# Tuning a minibinder against an OmpR/PhoB-type domain

The starting design is a 74-residue helical minibinder that lays its second helix across the target, an OmpR/PhoB-type domain-containing protein from Gemmiger.

Target sequence: MFDDTAATMPQTETPRDYTVGDLQLSVARHECRLHGRPVALTPTEFAILRILLEQDGAVISAEELCRRIWNDERCCGAANTISVHMRHLRRKLQDTVASPRYIRTIWGVGYKIESQ

Starting binder: PKMSSEEISDKLKEILKKNKEEFPKDDGNEDEDIDFAFDLLMIGAFSEEIAKKEGFSERAIKVMKEALKVLKNA

Co-folded model of the target and the binder:
Amino acid sequence: MFDDTAATMPQTETPRDYTVGDLQLSVARHECRLHGRPVALTPTEFAILRILLEQDGAVISAEELCRRIWNDERCCGAANTISVHMRHLRRKLQDTVASPRYIRTIWGVGYKIESQ
Amino acid sequence: PKMSSEEISDKLKEILKKNKEEFPKDDGNEDEDIDFAFDLLMIGAFSEEIAKKEGFSERAIKVMKEALKVLKNA
Repeated sequence: MFDDTAATMPQTETPRDYTVGDLQLSVARHECRLHGRPVALTPTEFAILRILLEQDGAVISAEELCRRIWNDERCCGAANTISVHMRHLRRKLQDTVASPRYIRTIWGVGYKIESQ
Repeated sequence: PKMSSEEISDKLKEILKKNKEEFPKDDGNEDEDIDFAFDLLMIGAFSEEIAKKEGFSERAIKVMKEALKVLKNA
């Protein structure tokens, strides 16, 4: 009698987890939590937040964000395009431009994760 | 550079506070529009045409013109 030994072990990976104050992001699970509660991000919003967290507090321009998310062909008007998605992301994180908690806009340069 | 990002944030907060004191009607949507417009302004993408396309009120547009003047002169 054959025992089923063909079970595939997916390679084990440690999910990339980021924590900034009450904000948590799991890249492997594609999940975002704020104050322990799930936050539903669109794919674009998730990508923006992931890229910002990957910068470890360094500033990244709207043009570079756009390039990483879509590619060079969609970077015309990148500042306006990114700002629209950033508005929705900030609202979901209960964040603001004037009093940033998680995402700071740097005048004339771009965006970074706010220091905690 | 005349102002740091923190000083700019403080000036934007002052403008928002002054606007609320002069017009104390509670309008959470207008506050969100103004915050979004601050972002556009700070990255160099703000224009009156974009503000009208996004449905900003005339009062919000006036506030943003004031903010632009402050930032250009600072």

On that helix, binder F36 rests on target S83, V84 and R87, while binder E32, D33 and D39 pair with target R91, R87 and R90, respectively. Binder helix 1 reaches target A98, I106 and W107.

All structures and outcomes here come from a structural model and remain unverified by experiment. Each step mutates the incumbent, the best binder so far, and is compared with it.

## Step 1: K13I

Problem: What happens when isoleucine replaces a helix 1 lysine?

Solution: K13I is predicted to strengthen binding greatly and becomes the incumbent. Both residues pack on target A98, and binder D39 actually loses contact with target Y111. Isoleucine may suit the small nonpolar A98, but the contacts do not explain so large a gain.

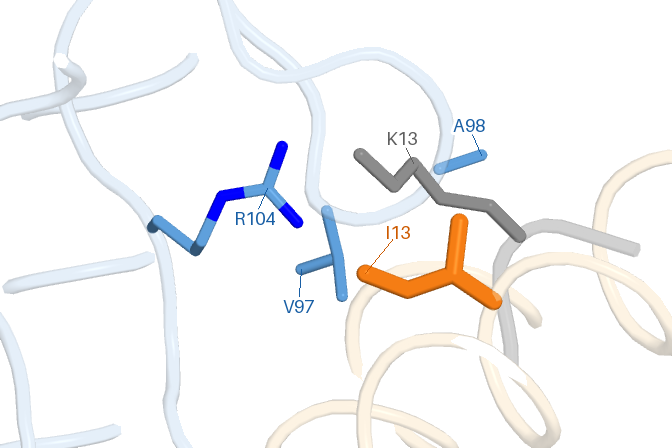
K13I near target V97, A98 and R104, with the old side chain gray, the new one orange and target residues blue. Throughout, dashed lines are the polar contacts of just the one model drawn; the text counts only contacts that most of the models share.

## Step 2: S5P/E54Y/L71I

Problem: How do changes across three helices fare?

Solution: S5P/E54Y/L71I is predicted to boost binding and is carried forward. Binder position 5 trades a hydrogen bond to the target's W107 backbone for packing on V109. Binder Y54 hydrogen-bonds to target N80, where glutamate had no steady contact, and I71 still packs on target W107. No single mutation can take the credit.

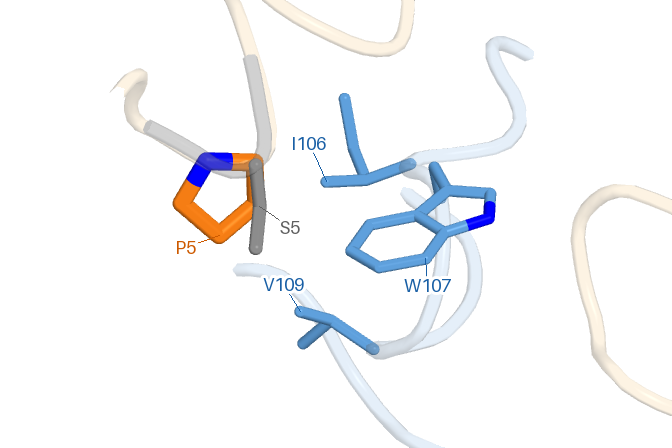
S5P beside target I106, W107 and V109.

## Step 3: E6D/I8Q/D10T

Problem: What does reworking helix 1's polar groups do?

Solution: With E6D/I8Q/D10T, predicted binding is weaker, so the incumbent stays. Binder D6 gains bonds to target R104 and K112, but T10 reduces a salt bridge with R104 to a hydrogen bond. Q8 puts a polar group against target W107, perhaps a poorer match than isoleucine, and binder L16 leaves target V97 and A98.

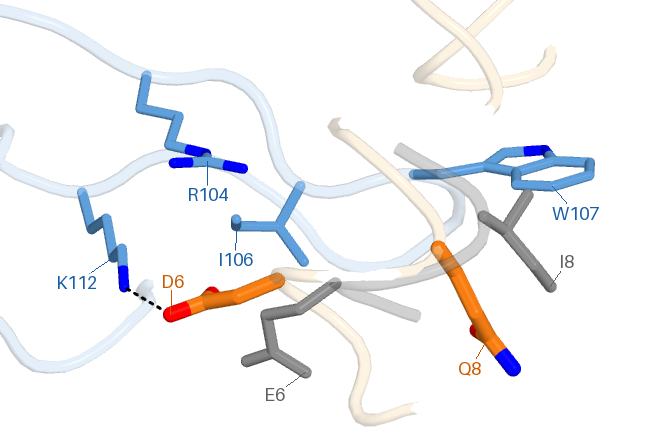
E6D and I8Q with target R104, I106, W107 and K112.

## Step 4: F36Q

Problem: How does glutamine compare with helix 2's phenylalanine?

Solution: F36Q is predicted to weaken binding sharply and is dropped. Glutamine hydrogen-bonds to target R87 but gives up the ring's packing on S83 and V84. Neighboring binder D35 also loosens its hold on target T96 and V97. A broad nonpolar surface seems worth more here than a hydrogen bond.

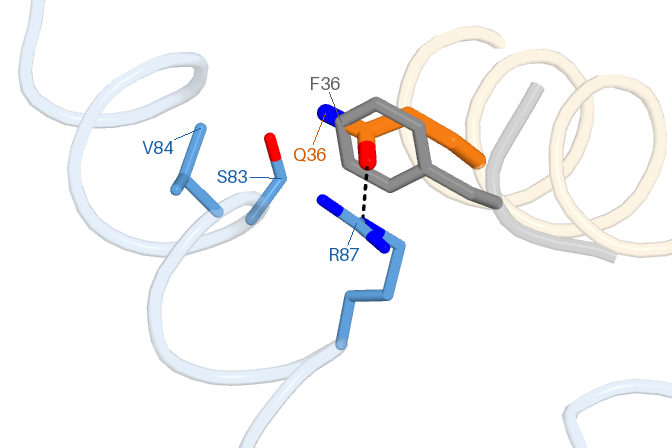
F36Q against target S83, V84 and R87.

## Step 5: S9L/F36A/Y54F

Problem: What if three side chains become leucine, alanine and phenylalanine?

Solution: S9L/F36A/Y54F is far less likely to bind, by the model, and is discarded. No reliable placement emerges. The mutations remove the F36 ring and the hydroxyls that likely bonded binder S9 to the target's W107 backbone and Y54 to target N80. Step 4 makes the missing ring a suspect.

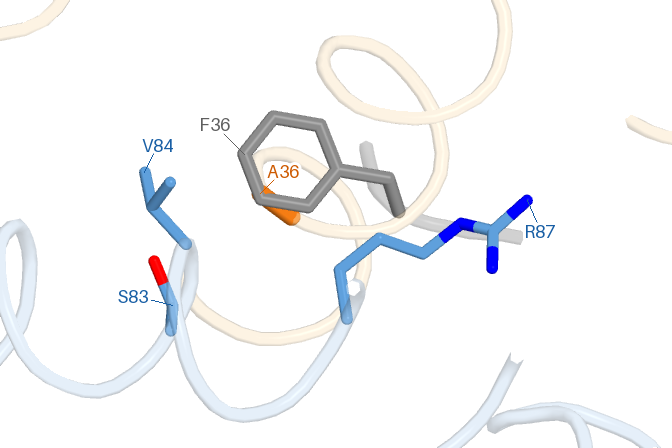
F36A with target S83, V84 and R87.

## Step 6: D10E

Problem: What does lengthening an acid by one carbon do?

Solution: D10E is predicted to diminish binding and is not kept. Aspartate formed a salt bridge with target R104, whereas glutamate finds no steady partner. Binder S9 and L12 also let go of target W107. Reach apparently matters as well as charge.

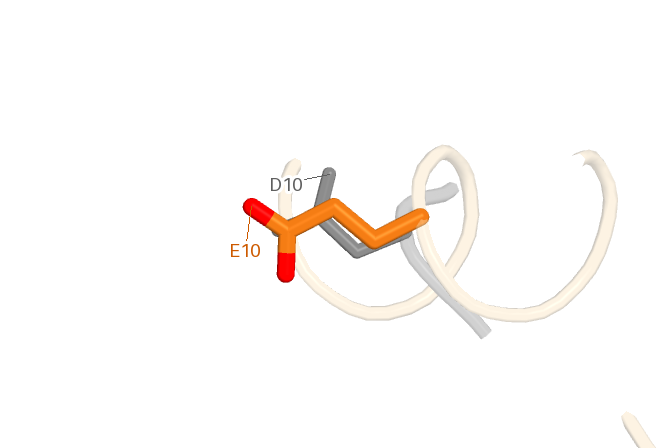
D10E, with no target residue near enough to draw.

## Step 7: G28K/I43N/A60I

Problem: How does an interface asparagine fare alongside two outlying changes?

Solution: G28K/I43N/A60I is predicted to strengthen binding and takes over as incumbent. Binder I43 packed on target A79 and Y111; N43 leaves A79 but adds a hydrogen bond to Y111. Binder D39 gains hydrogen bonds to target S83 and Y111. This polar network may help, though positions 28 and 60 could contribute without steady target contact.

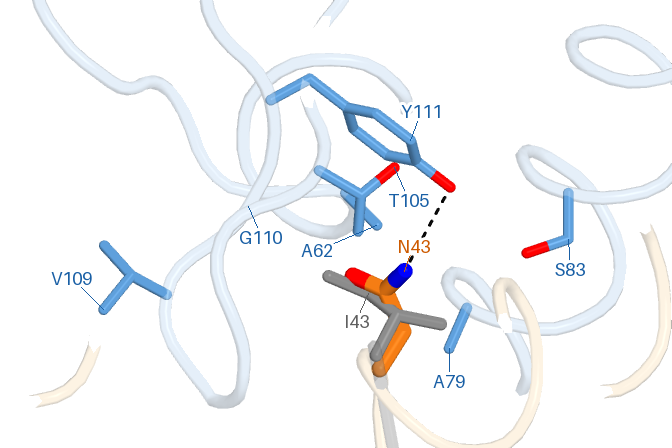
I43N among target residues including A79, S83, T105 and Y111.

## Step 8: P5N/L16F/E32K

Problem: What follows from two helix 1 swaps and a charge reversal?

Solution: For P5N/L16F/E32K, predicted binding is much weaker, and the incumbent stands. Binder N5 adds packing on target W107, but F16 loses target V97, and K32 gives up the salt bridge to target R91. Binder K20 and D35 also lose contacts with target A98, so the bulkier F16 may fit that loop poorly.

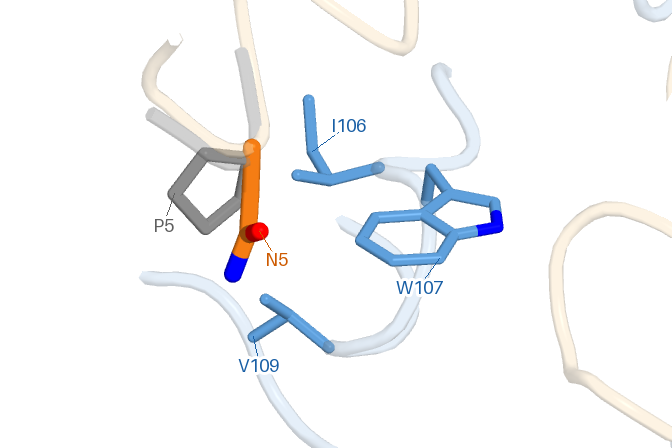
P5N next to target I106, W107 and V109.

## Step 9: E6M/D39W/M42A

Problem: What happens when three positions take new nonpolar side chains?

Solution: E6M/D39W/M42A is predicted to diminish binding severely and is rejected. The binder shifts. Its D39 bonded to target S83, R90, T105 and Y111, while W39 merely packs on A79. Binder A42 loses target T105 and the backbone bond to G108. M6's packing on target R104 and I106 apparently cannot compensate.

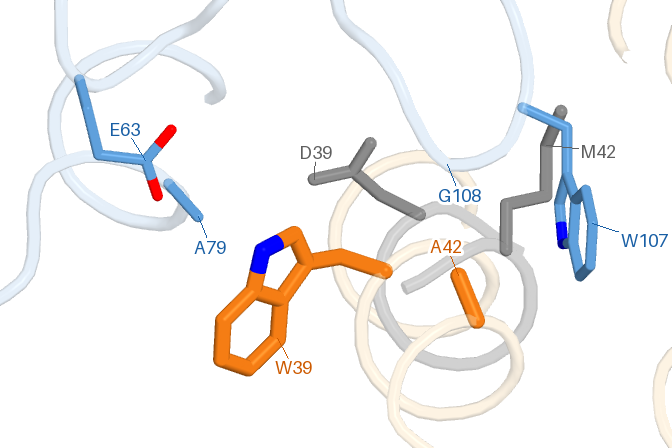
D39W and M42A with target E63, A79, W107 and G108.

## Step 10: D35E

Problem: How does a longer acid behave on helix 2?

Solution: D35E leaves predicted binding about the same, and the incumbent stays. Like aspartate, glutamate packs on target T96 and V97 and hydrogen-bonds to the V97 and A98 backbone. Either acid seems able to reach this loop.

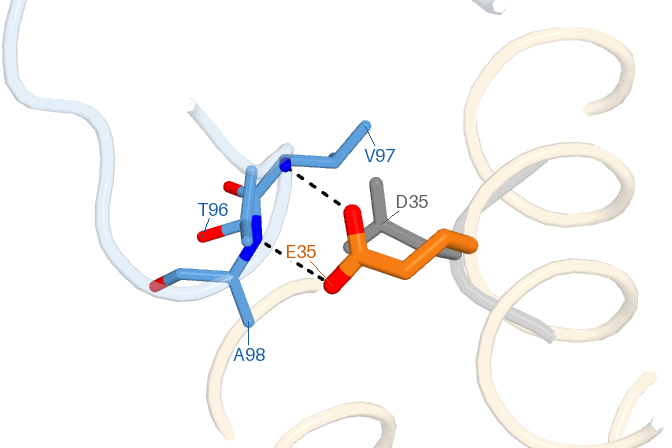
D35E at target T96, V97 and A98.

## Step 11: K17N/E32Y/D33Y

Problem: What if three charged residues turn neutral?

Solution: K17N/E32Y/D33Y is much less likely to bind, by the model, and is abandoned. The binder finds no dependable position. Its K17 had packed on target A98, and its acids had paired with target R91 and R87. Two bulky, uncharged rings may suit those arginines poorly.

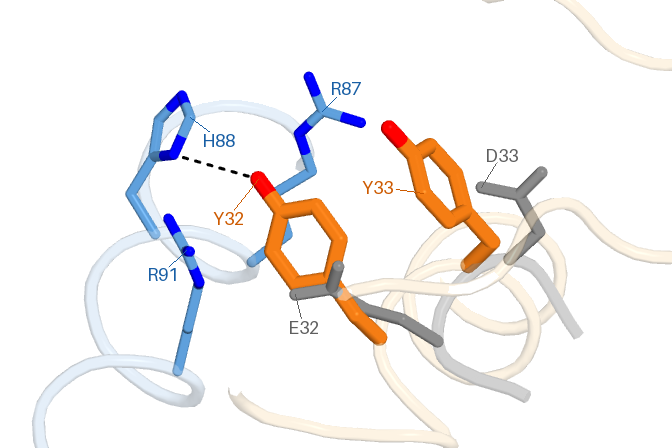
E32Y and D33Y with target R87, H88 and R91.

## Step 12: D35V/F36K/I71F

Problem: How do valine, lysine and phenylalanine fare at the interface?

Solution: D35V/F36K/I71F is predicted to weaken binding greatly and is set aside. The binder moves. Its V35 still touches target V97, but valine's side chain cannot hydrogen-bond to the loop's backbone. Binder K36 has no steady contact, perhaps repelled by target R87, and F71 loses target W107.

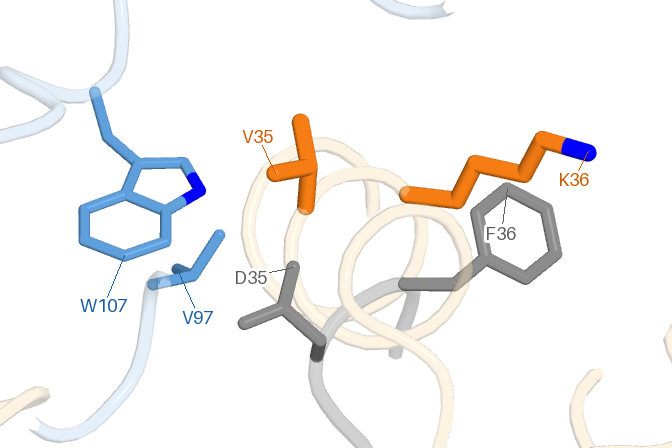
D35V and F36K with target V97 and W107.

## Step 13: E32R

Problem: What does reversing this charge do on its own?

Solution: With E32R, predicted binding is essentially unchanged, so E32 remains. The salt bridge to target R91 disappears, and arginine only grazes R87 and R91. That bridge seems dispensable, suggesting that the accompanying mutations mattered more in steps 8 and 11.

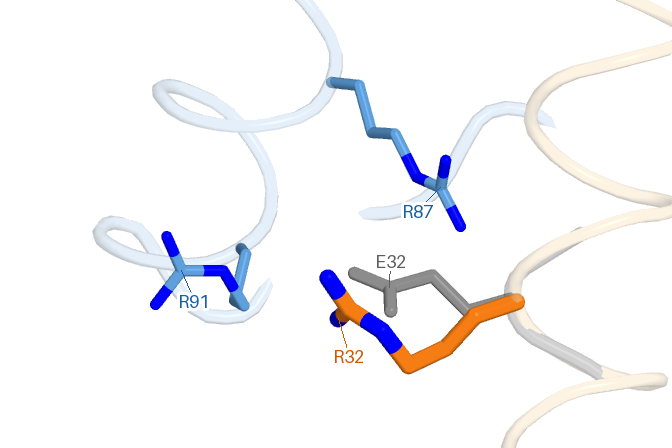
E32R facing target R87 and R91.

## Step 14: M42Y/N43A/I71L

Problem: What follows from resizing helix 2's end and restoring L71?

Solution: M42Y/N43A/I71L is predicted to diminish binding markedly and goes no further. Binder Y42 keeps methionine's contacts and adds target I106, while L71 still packs on target W107. However, A43 trades target Y111 for A79, and binder D39 loses its hydrogen bonds to target S83 and Y111. Unraveling that network is a plausible cause.

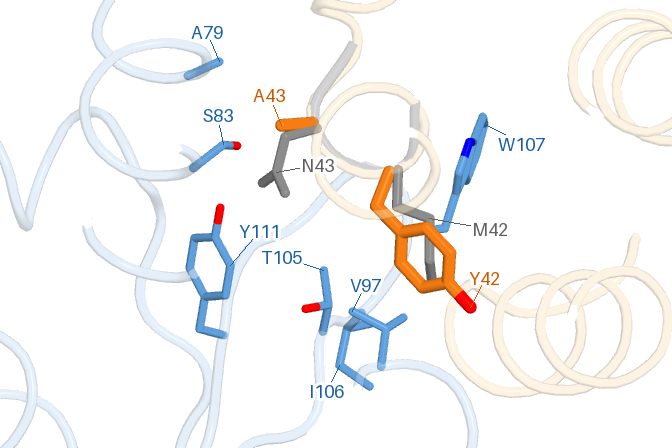
M42Y and N43A among target residues including A79, T105, W107 and Y111.

## Step 15: L16I/A45Q/I50N

Problem: How does a leucine-to-isoleucine swap combine with two new amides?

Solution: L16I/A45Q/I50N is less likely to bind, by the model, and the incumbent holds. Binder Q45 extends alanine's packing from target A79 to N80, which position 50 only brushes before and after. Binder I16 loses target V97, as F16 did, hinting that leucine's shape fits best.

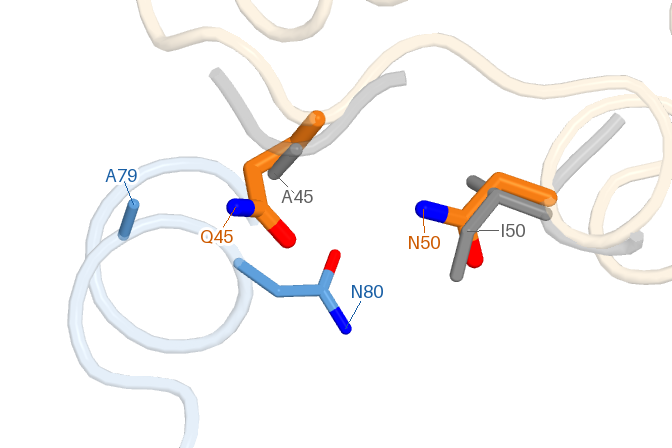
A45Q and I50N near target A79 and N80.

## Step 16: F23I/N29K/F46Y

Problem: What do mutations outside the contact surface do?

Solution: F23I/N29K/F46Y is predicted to boost binding and becomes the incumbent. None of these binder positions touches the target steadily, before or after, so contacts offer no explanation. An effect on the binder's own fold is possible.

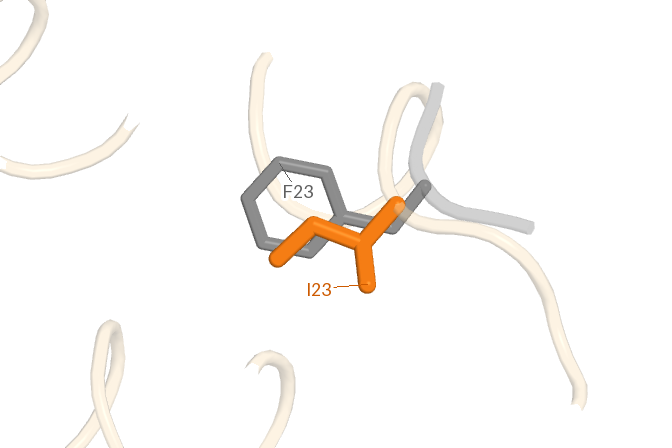
F23I, with no target residue within drawing range.

## Step 17: I13R/K53Q/Y54F

Problem: How does a new arginine fare with two helix 3 changes?

Solution: I13R/K53Q/Y54F leaves predicted binding roughly level and is not adopted. Binder R13 keeps target A98 and hydrogen-bonds to the T105 backbone, but approaches the like-charged R104. Binder F54 keeps target V84 while losing the bond to N80, and Q53 loses a glancing N80 contact. Gains and losses may cancel.

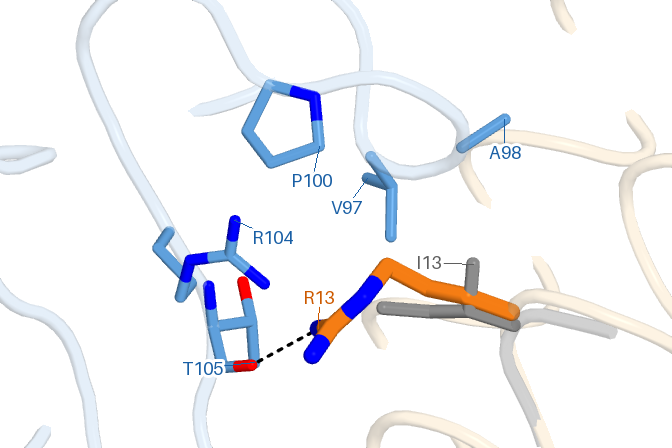
I13R with target V97, A98, P100, R104 and T105.

## The overall best design

The step 16 design carries S5P/K13I/F23I/G28K/N29K/I43N/F46Y/E54Y/A60I/L71I. Its interface is modelled confidently, and its predicted binding is far stronger than the starting design's.

Final binder: PKMSPEEISDKLIEILKKNKEEIPKDDKKEDEDIDFAFDLLMNGAYSEEIAKKYGFSERIIKVMKEALKVIKNA

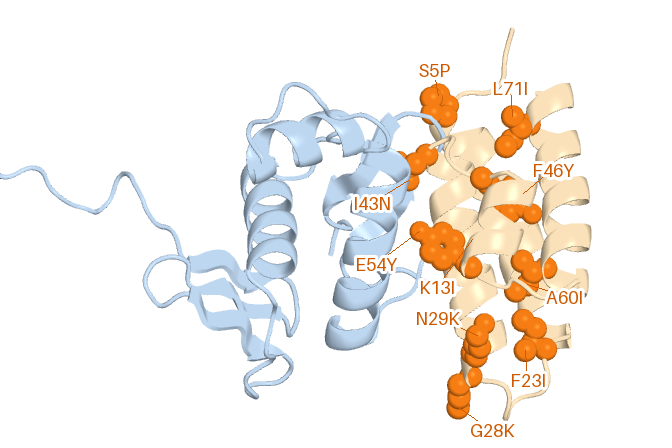
The final complex, target pale blue and binder pale orange, with side chains changed from the start as orange spheres.

## What this target wants

The predictions favor an interface built around binder helix 2, with phenylalanine at 36 covering target S83, V84 and R87. They favor either acid at 35 for the target's V97–A98 backbone. Grouped mutations also point to binder D39 and N43 bonding around target Y111, with D39 pairing with R90 and D33 with R87. The charge at binder position 32 appears negotiable.

On helix 1, they favor aspartate at 10, isoleucine over lysine at 13 and probably leucine at 16, the latter two against the target's A98 loop. The best design also surrounds target W107 with nonpolar I8, L12, M42 and I71.

Above all, the predictions argue against removing the F36 ring. They also discourage lengthening D10 and, less certainly, trading the polar groups at binder positions 33, 35, 39 and 43 for nonpolar packing.